Redesigning a minibinder against a bacterial protein N-terminal glutamine amidohydrolase

The target is a bacterial protein N-terminal glutamine amidohydrolase: MNTTLLKKCRYWPFYCEENVWSLCQAACGQPVDARAVVVTGQDGPVAFLRQRALPAEECILTWDYHVFLLFREPHRSWKVFDPDTILPQPCSADVYALGSFPDLDPTASGYRPRFRCVEASLYVKTFCSDRRHMRDASGQYFQTPPPWPTVGHGHNLDRLIDMSDPFVGEILDDKEFRLQFGENTP

The starting minibinder is: MEERKRRYGARVKIVVYDPEGVERYVSPFNVEIYEEDVENAEDVLEKLREAVEERAERLLILIRSQ

The two are predicted to dock like this:
């Protein structure tokens, strides 16, 4: 993977699903196995560390959802590229998981991640958003929208976020994700 | 497919500071209040209050687990 191409992809804060759409387009032109990964909590919002929106490394951020790129070069380990992390990028999937998802007491297990992993080419073809989730009743945006056109026609982000909807991709809990994409030496 | 009619939307961010003033938890979220769920202004305010309370209760679970 030419990571210089990933670093040059367009970026807009709070529009991670669109950022990753651009990353997936770049990945499709490379000899890599790539996924768009949508992450939520197992019950509601997901807890994150080391997101650029945070003032400190120990501060916990809760997102309703987040999206990042997961990829593997031939004969290499799985790596993550998340434009919103402060971790070194790209980093191994294990480093990303350890640095991004706090170790939570069982009473807070609903904040542990679960993932929808969608092949990059399928995500590029399937994802669409008219940004309705970012507008209030008056049509004003909760967060300044990107200066470029919306992706596709219509809006299917709500299906990507709903982990009970089979829609596209593979649904994994946090243990399954680490087993499938982590190091093969525990 | 059909988008429900919204009456109000709110952008909310809950920030919890430690005694030294350092942000420890940040929870941004949006609240959508739909026309079919409310009859008057008091209903709108009640729905907003309920949404904020729910998120605060979830956040309390996280804080207590640390």
């Amino acid at each position: 993977m030419n990571t210089t191409l990933l670093k040059k992809c367009r970026y807009w804060p709070f529009y991670c699903e669109e950022n990753v759409w651009s990353l997936c387009q770049a990945a499709c032109g490379q000899p890599v196995d790539a996924r768009a990964v949508v992450v939520t909590g197992q019950d509601g919002p997901v807890a994150f560390l080391r997101q650029r929106a945070l003032p400190a490394e120990e501060c916990i951020l809760t997102w309703d959802y987040h999206v990042f790129l997961l990829f593997r070069e031939p004969h290499r380990s799985w790596k993550v590229f998340d434009p919103d992390t402060i971790l070194p990028q790209p980093c191994s999937a294990d480093v990303y998981a350890l640095g991004s998802f706090p170790d939570l007491d069982p009473t807070a297990s609903g904040y542990r991640p679960r993932f929808r992993c969608v092949e990059a080419s399928l995500y590029v073809k399937t994802f669409c958003s008219d940004r309705r989730h970012m507008r209030d009743a008056s049509g004003q945006y909760f967060q300044t929208p990107p200066p470029w056109p919306t992706v596709g026609h219509g809006h299917n982000l709500d299906r990507l976020i709903d982990m009970s909807d089979p829609f596209v991709g593979e649904i994994l809990d946090d243990k399954e994700f680490r087993l499938q994409f982590g190091e093969n030496t525990p | 497919m059909e988008e429900r009619k919204r009456r109000y939307g709110a952008r909310v961010k809950i920030v919890v500071y430690d005694p030294e003033g350092v942000e420890r938890y940040v929870s941004p979220f949006n609240v959508e209040i739909y026309e079919e769920d409310v009859e008057n202004a008091e209903d709108v305010l009640e729905k907003l209050r309920e949404a904020v309370e729910e998120r605060a209760e979830r956040l309390l679970i996280l804080i207590r687990s640390q």

All structures and binding verdicts here come from computation, and none from experiment.

1. R58->L/L59->A/S65->Y is strongly disfavored by the calculation against the starting design, our first reference. In the reference's helix, R58 hydrogen-bonds to the backbone of target D43, the backbones of R58 and L59 bond to target Y111, and S65 only grazes the surface. Leucine cannot make arginine's side-chain bond, which may matter, but the mutant has no reliable placement from which to read new contacts.

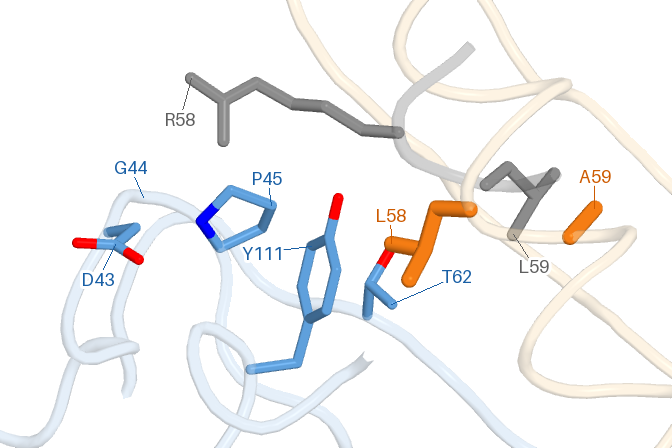
R58->L and L59->A near target D43, P45 and Y111, with old side chains in gray, new ones in orange and target residues in blue. These views use one predicted model apiece and draw its polar contacts as dashes; the text follows the consensus of the predictions, so the two can differ.

2. R6->N/E23->S/Q66->T leaves predicted binding about level, so the reference stays. N6 gives up arginine's hydrogen bonds to the backbone of target R135 and D136, S23 only brushes target P55, and T66 rests on target I60 as glutamine does. Added packing by binder R58 and L62 may offset the losses.

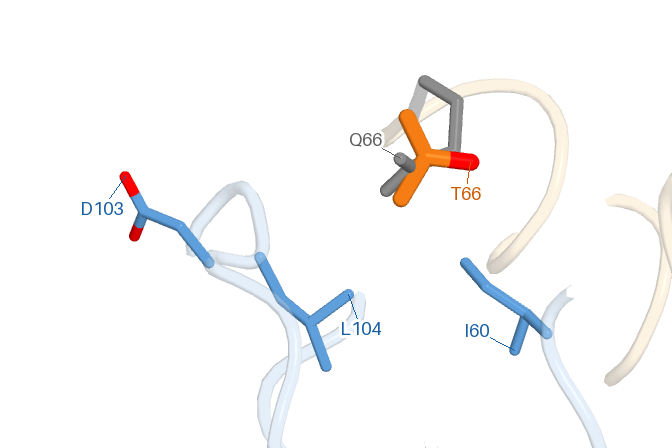
Q66->T beside target I60, D103 and L104.

3. E3->Y/R55->H is a predicted loss. In the reference, E3 lies against target R132 and R55 forms a salt bridge with target D64, while neither replacement holds a lasting contact. Histidine is shorter than arginine and mostly neutral, so the missing bridge is a plausible cause, though the two substitutions cannot be separated.

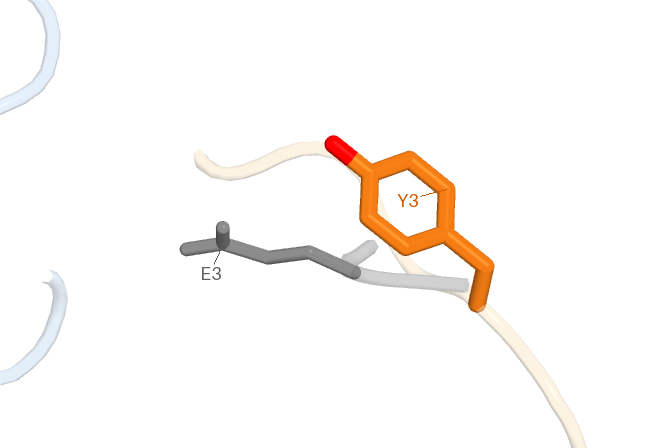
E3->Y, with the old binder laid onto the new pose and no target residue close enough to draw.

4. E23->D/R24->Q/V26->A gives a much poorer predicted binder. The reference's second strand pairs with a target strand, through backbone bonds from R24 and V26 to target I60 and T62. R24 also bridges to target E58, V26 nestles against target L54 and L61, and the loop residue E23 meets target P55. The mutant cannot be docked with confidence, perhaps because the pairing needs the charge or nonpolar bulk it removes.

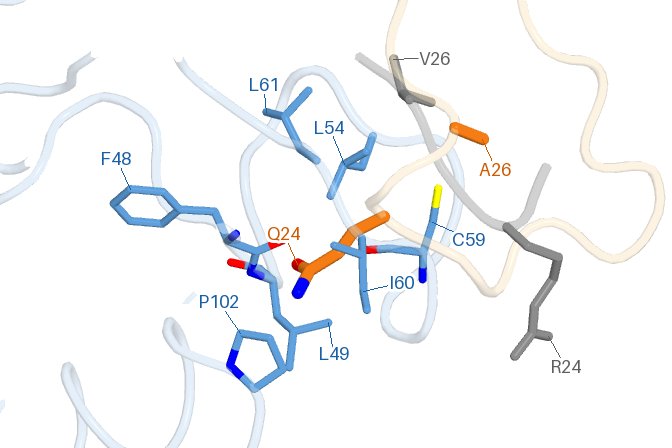
R24->Q and V26->A, with the mutant laid onto the reference pose, near target L54, C59, I60 and L61.

5. With E23->M/I61->L, the prediction hardly moves and the reference is kept. M23 keeps the contact with target P55 and extends to target C59, while L61 loosens the helix's contact with target A108. Binder R7 takes over from R6 in bonding to the backbone of target R135. These small trades appear to cancel.

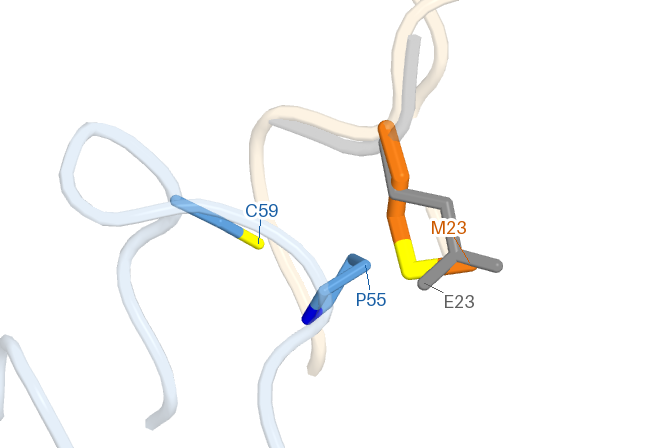
E23->M beside target P55 and C59.

6. G9->A/R11->W is a predicted gain and becomes the new reference. Both positions lie in the first strand. Glycine scarcely reaches the target, whereas alanine's methyl group sits on target D136. W11 drops arginine's bond to the backbone of target F142 but still packs against that residue, and binder N30 gains a bond to the backbone of target H133. An indole suits an aromatic neighbor and alanine may stiffen the strand, so either could be responsible.

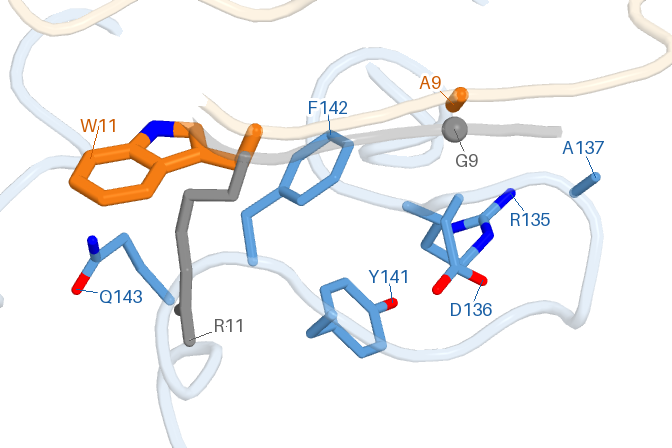
R11->W and G9->A near target D136, A137, F142 and Q143.

7. The calculation disfavors E23->V/Y25->F/I61->E. V23 picks up packing against target P55, and F25 covers target I60 as tyrosine does. In the helix, however, E61 only skims target A108, and binder R58 loses the salt bridge it makes with target D43 in this reference. That makes glutamate at a nonpolar contact the likeliest culprit.

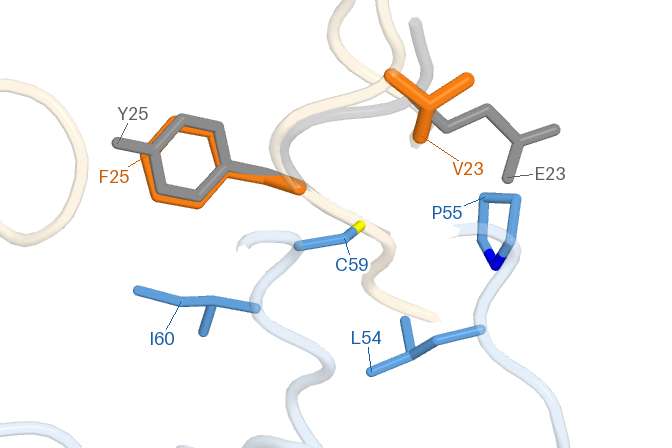
E23->V and Y25->F near target L54, P55, C59 and I60.

8. W11->K/I61->R makes a poorer predicted binder. K11 still lies against target F142 and even bonds to its backbone, but binder N30 loses its bond to target H133, and R61 retains little of isoleucine's contact with target A108. Both substitutions put charge against a nonpolar partner, which may outweigh the added hydrogen bond.

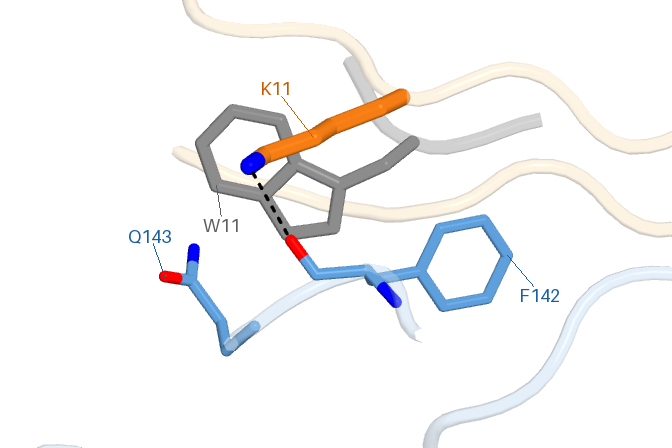
W11->K beside target F142 and Q143.

9. E32->K/R58->Q comes out as a predicted loss. Strand position 32 is only marginally in touch with target H133 with either charge. Q58 keeps the backbone bond to target Y111 but loses arginine's salt bridge and hydrogen bond to target D43, along with its packing on target D43 and P45. A neutral, shorter side chain probably serves this acidic site less well.

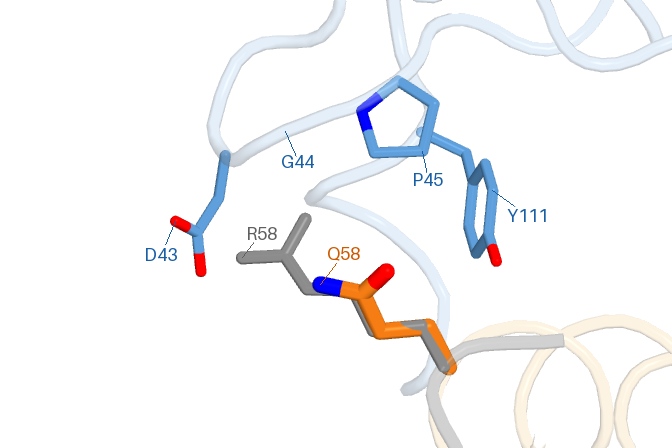
R58->Q near target D43, G44, P45 and Y111.

10. R6->K/E23->V/I61->E is disfavored by the calculation. Loop residue R6 bonds to the backbone of target R132 and R135, whereas K6 finds no stable partner here. V23 adds packing on target P55 and C59. E61 again coincides with weaker contact at target A108 and loss of the bridge from binder R58 to target D43, which deepens the suspicion without isolating it.

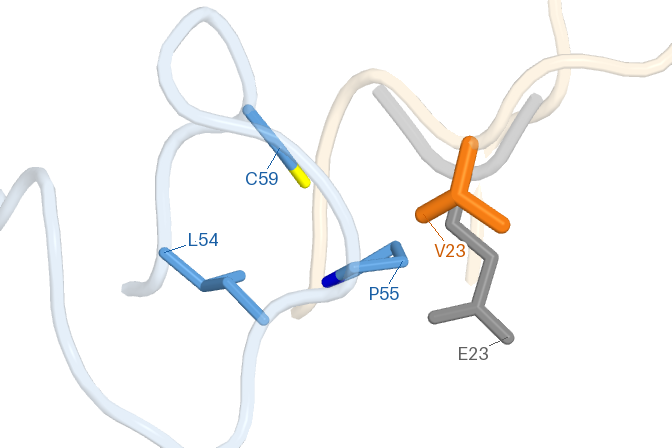
E23->V beside target L54, P55 and C59.

11. R6->K/A9->S/Y25->M brings a large predicted loss. K6 again lacks arginine's bonds, although S9 keeps alanine's contact with target D136, reaches target F142 and bonds to the backbone of target A137. M25 largely loses tyrosine's packing on target I60. A flexible chain may cover that isoleucine less well than a flat ring.

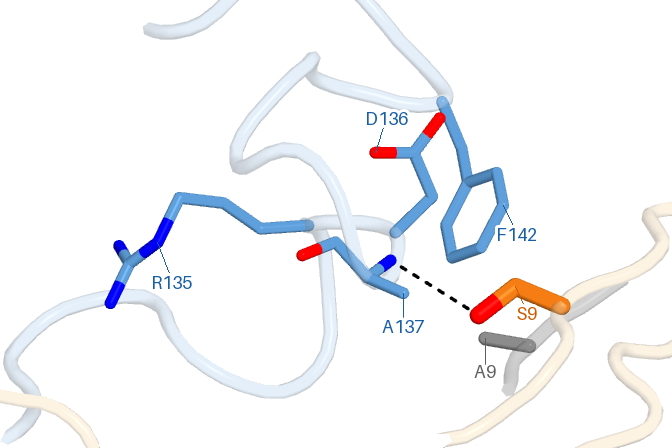
A9->S near target R135, D136, A137 and F142.

12. The calculation heavily disfavors Y25->W/F29->A/L62->H. In the reference, strand residue Y25 and helix residue L62 converge on target I60, L62 also meets target Y111, and F29 just brushes target D64. No trustworthy pose emerges for the mutant. Bulky tryptophan and polar histidine could disturb the shared hydrophobic patch, or removing the F29 ring could weaken the binder's own fold.

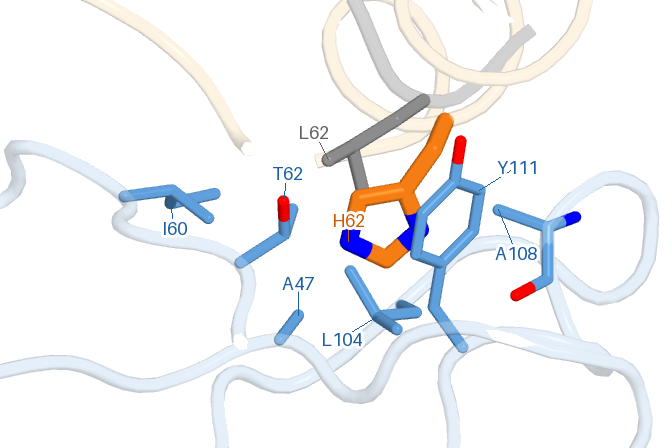
L62->H, with the mutant laid onto the reference pose, near target I60, L104, A108 and Y111.

13. M1->D/Y8->I/R58->K is a far poorer predicted binder. Position 1 has no persistent contact before or after, and I8 loses only a glancing one with target A137. K58 preserves the salt bridge and hydrogen bonds, but its packing shifts from target D43 and P45 to target Y111, and binder Q66 leaves target I60. These modest changes do not explain so large a drop.

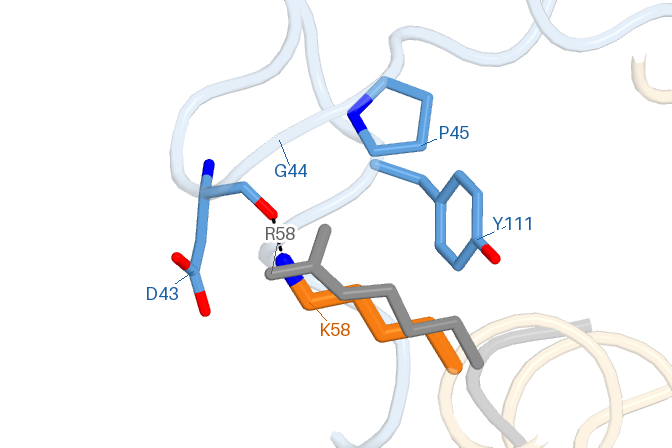
R58->K near target D43, G44, P45 and Y111.

14. R6->K/Y8->L/Y25->F is favored by the calculation and is carried forward as the reference. This time K6 keeps arginine's bonds to the backbone of target R132 and R135 and also lies against target A137. L8 stays peripheral, and F25 preserves the ring on target I60. Binder M1 and E3 now engage target R132, although E3 comes near the like-charged target D130. A better-seated N-terminus may explain the gain, but no single substitution earns the credit, since K6 and F25 also occur in disfavored mutants.

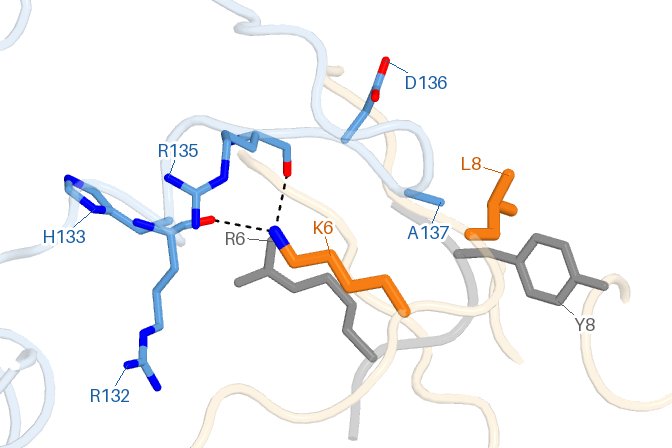
R6->K and Y8->L near target R132, R135, D136 and A137.

15. For E23->M/L62->D, the predicted loss is large. M23 adds target C59 to the existing contact with target P55, as it does in the neutral fifth mutant. D62 gives up most of leucine's packing on target Y111, and binder I61 comes away from target A108. A short carboxylate facing a hydrophobic surface is the probable cause.

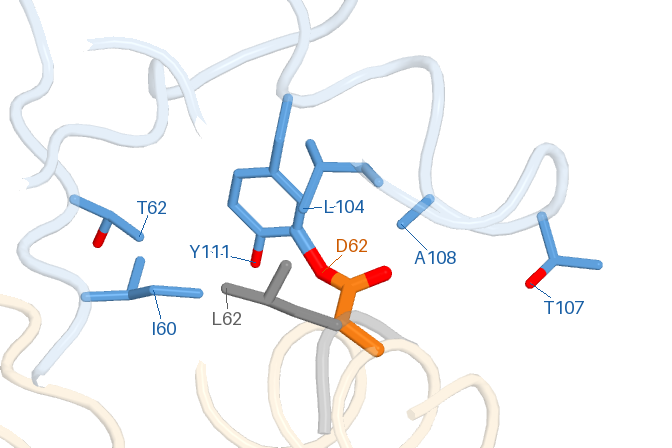
L62->D near target I60, L104, A108 and Y111.

The best design overall is mutant 14, a far better predicted binder than the start, with a confidently modelled interface. It carries R6->K/Y8->L/G9->A/R11->W/Y25->F: MEERKKRLAAWVKIVVYDPEGVERFVSPFNVEIYEEDVENAEDVLEKLREAVEERAERLLILIRSQ

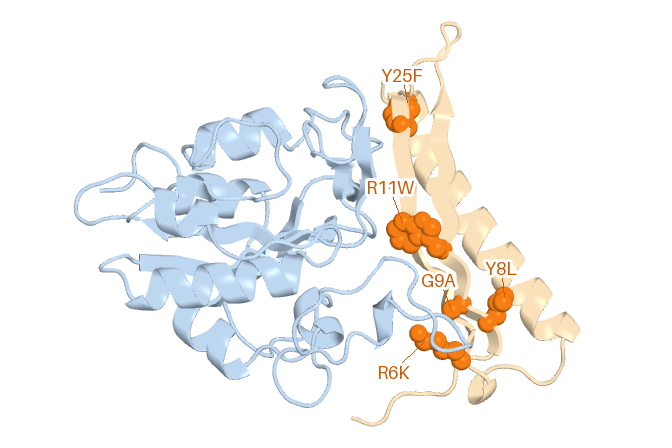
The final complex, with the target in pale blue, the binder in pale orange and side chains that differ from the start as orange spheres.

The predictions favor a binder whose residues 24 to 28 run along target residues 60 to 63, with phenylalanine or tyrosine at 25 over target I60 and valine at 26 against target L54 and L61. In the binder's helix, they favor aliphatic residues at 61 and 62, facing target A108 and Y111, and arginines at 55 and 58 for target D64 and D43. In the first strand, the preferred pairing is a small A9 at target D136 with an aromatic W11 at target F142. Either arginine or lysine at binder position 6 can reach the backbone around target R135, and binder position 23 appears tolerant.

The predictions argue against charge at binder positions 61 and 62, losing the ring at 25, trimming 24 and 26, and replacing either R55 or R58. Every mutant combines substitutions, so each of these single-position preferences is an inference.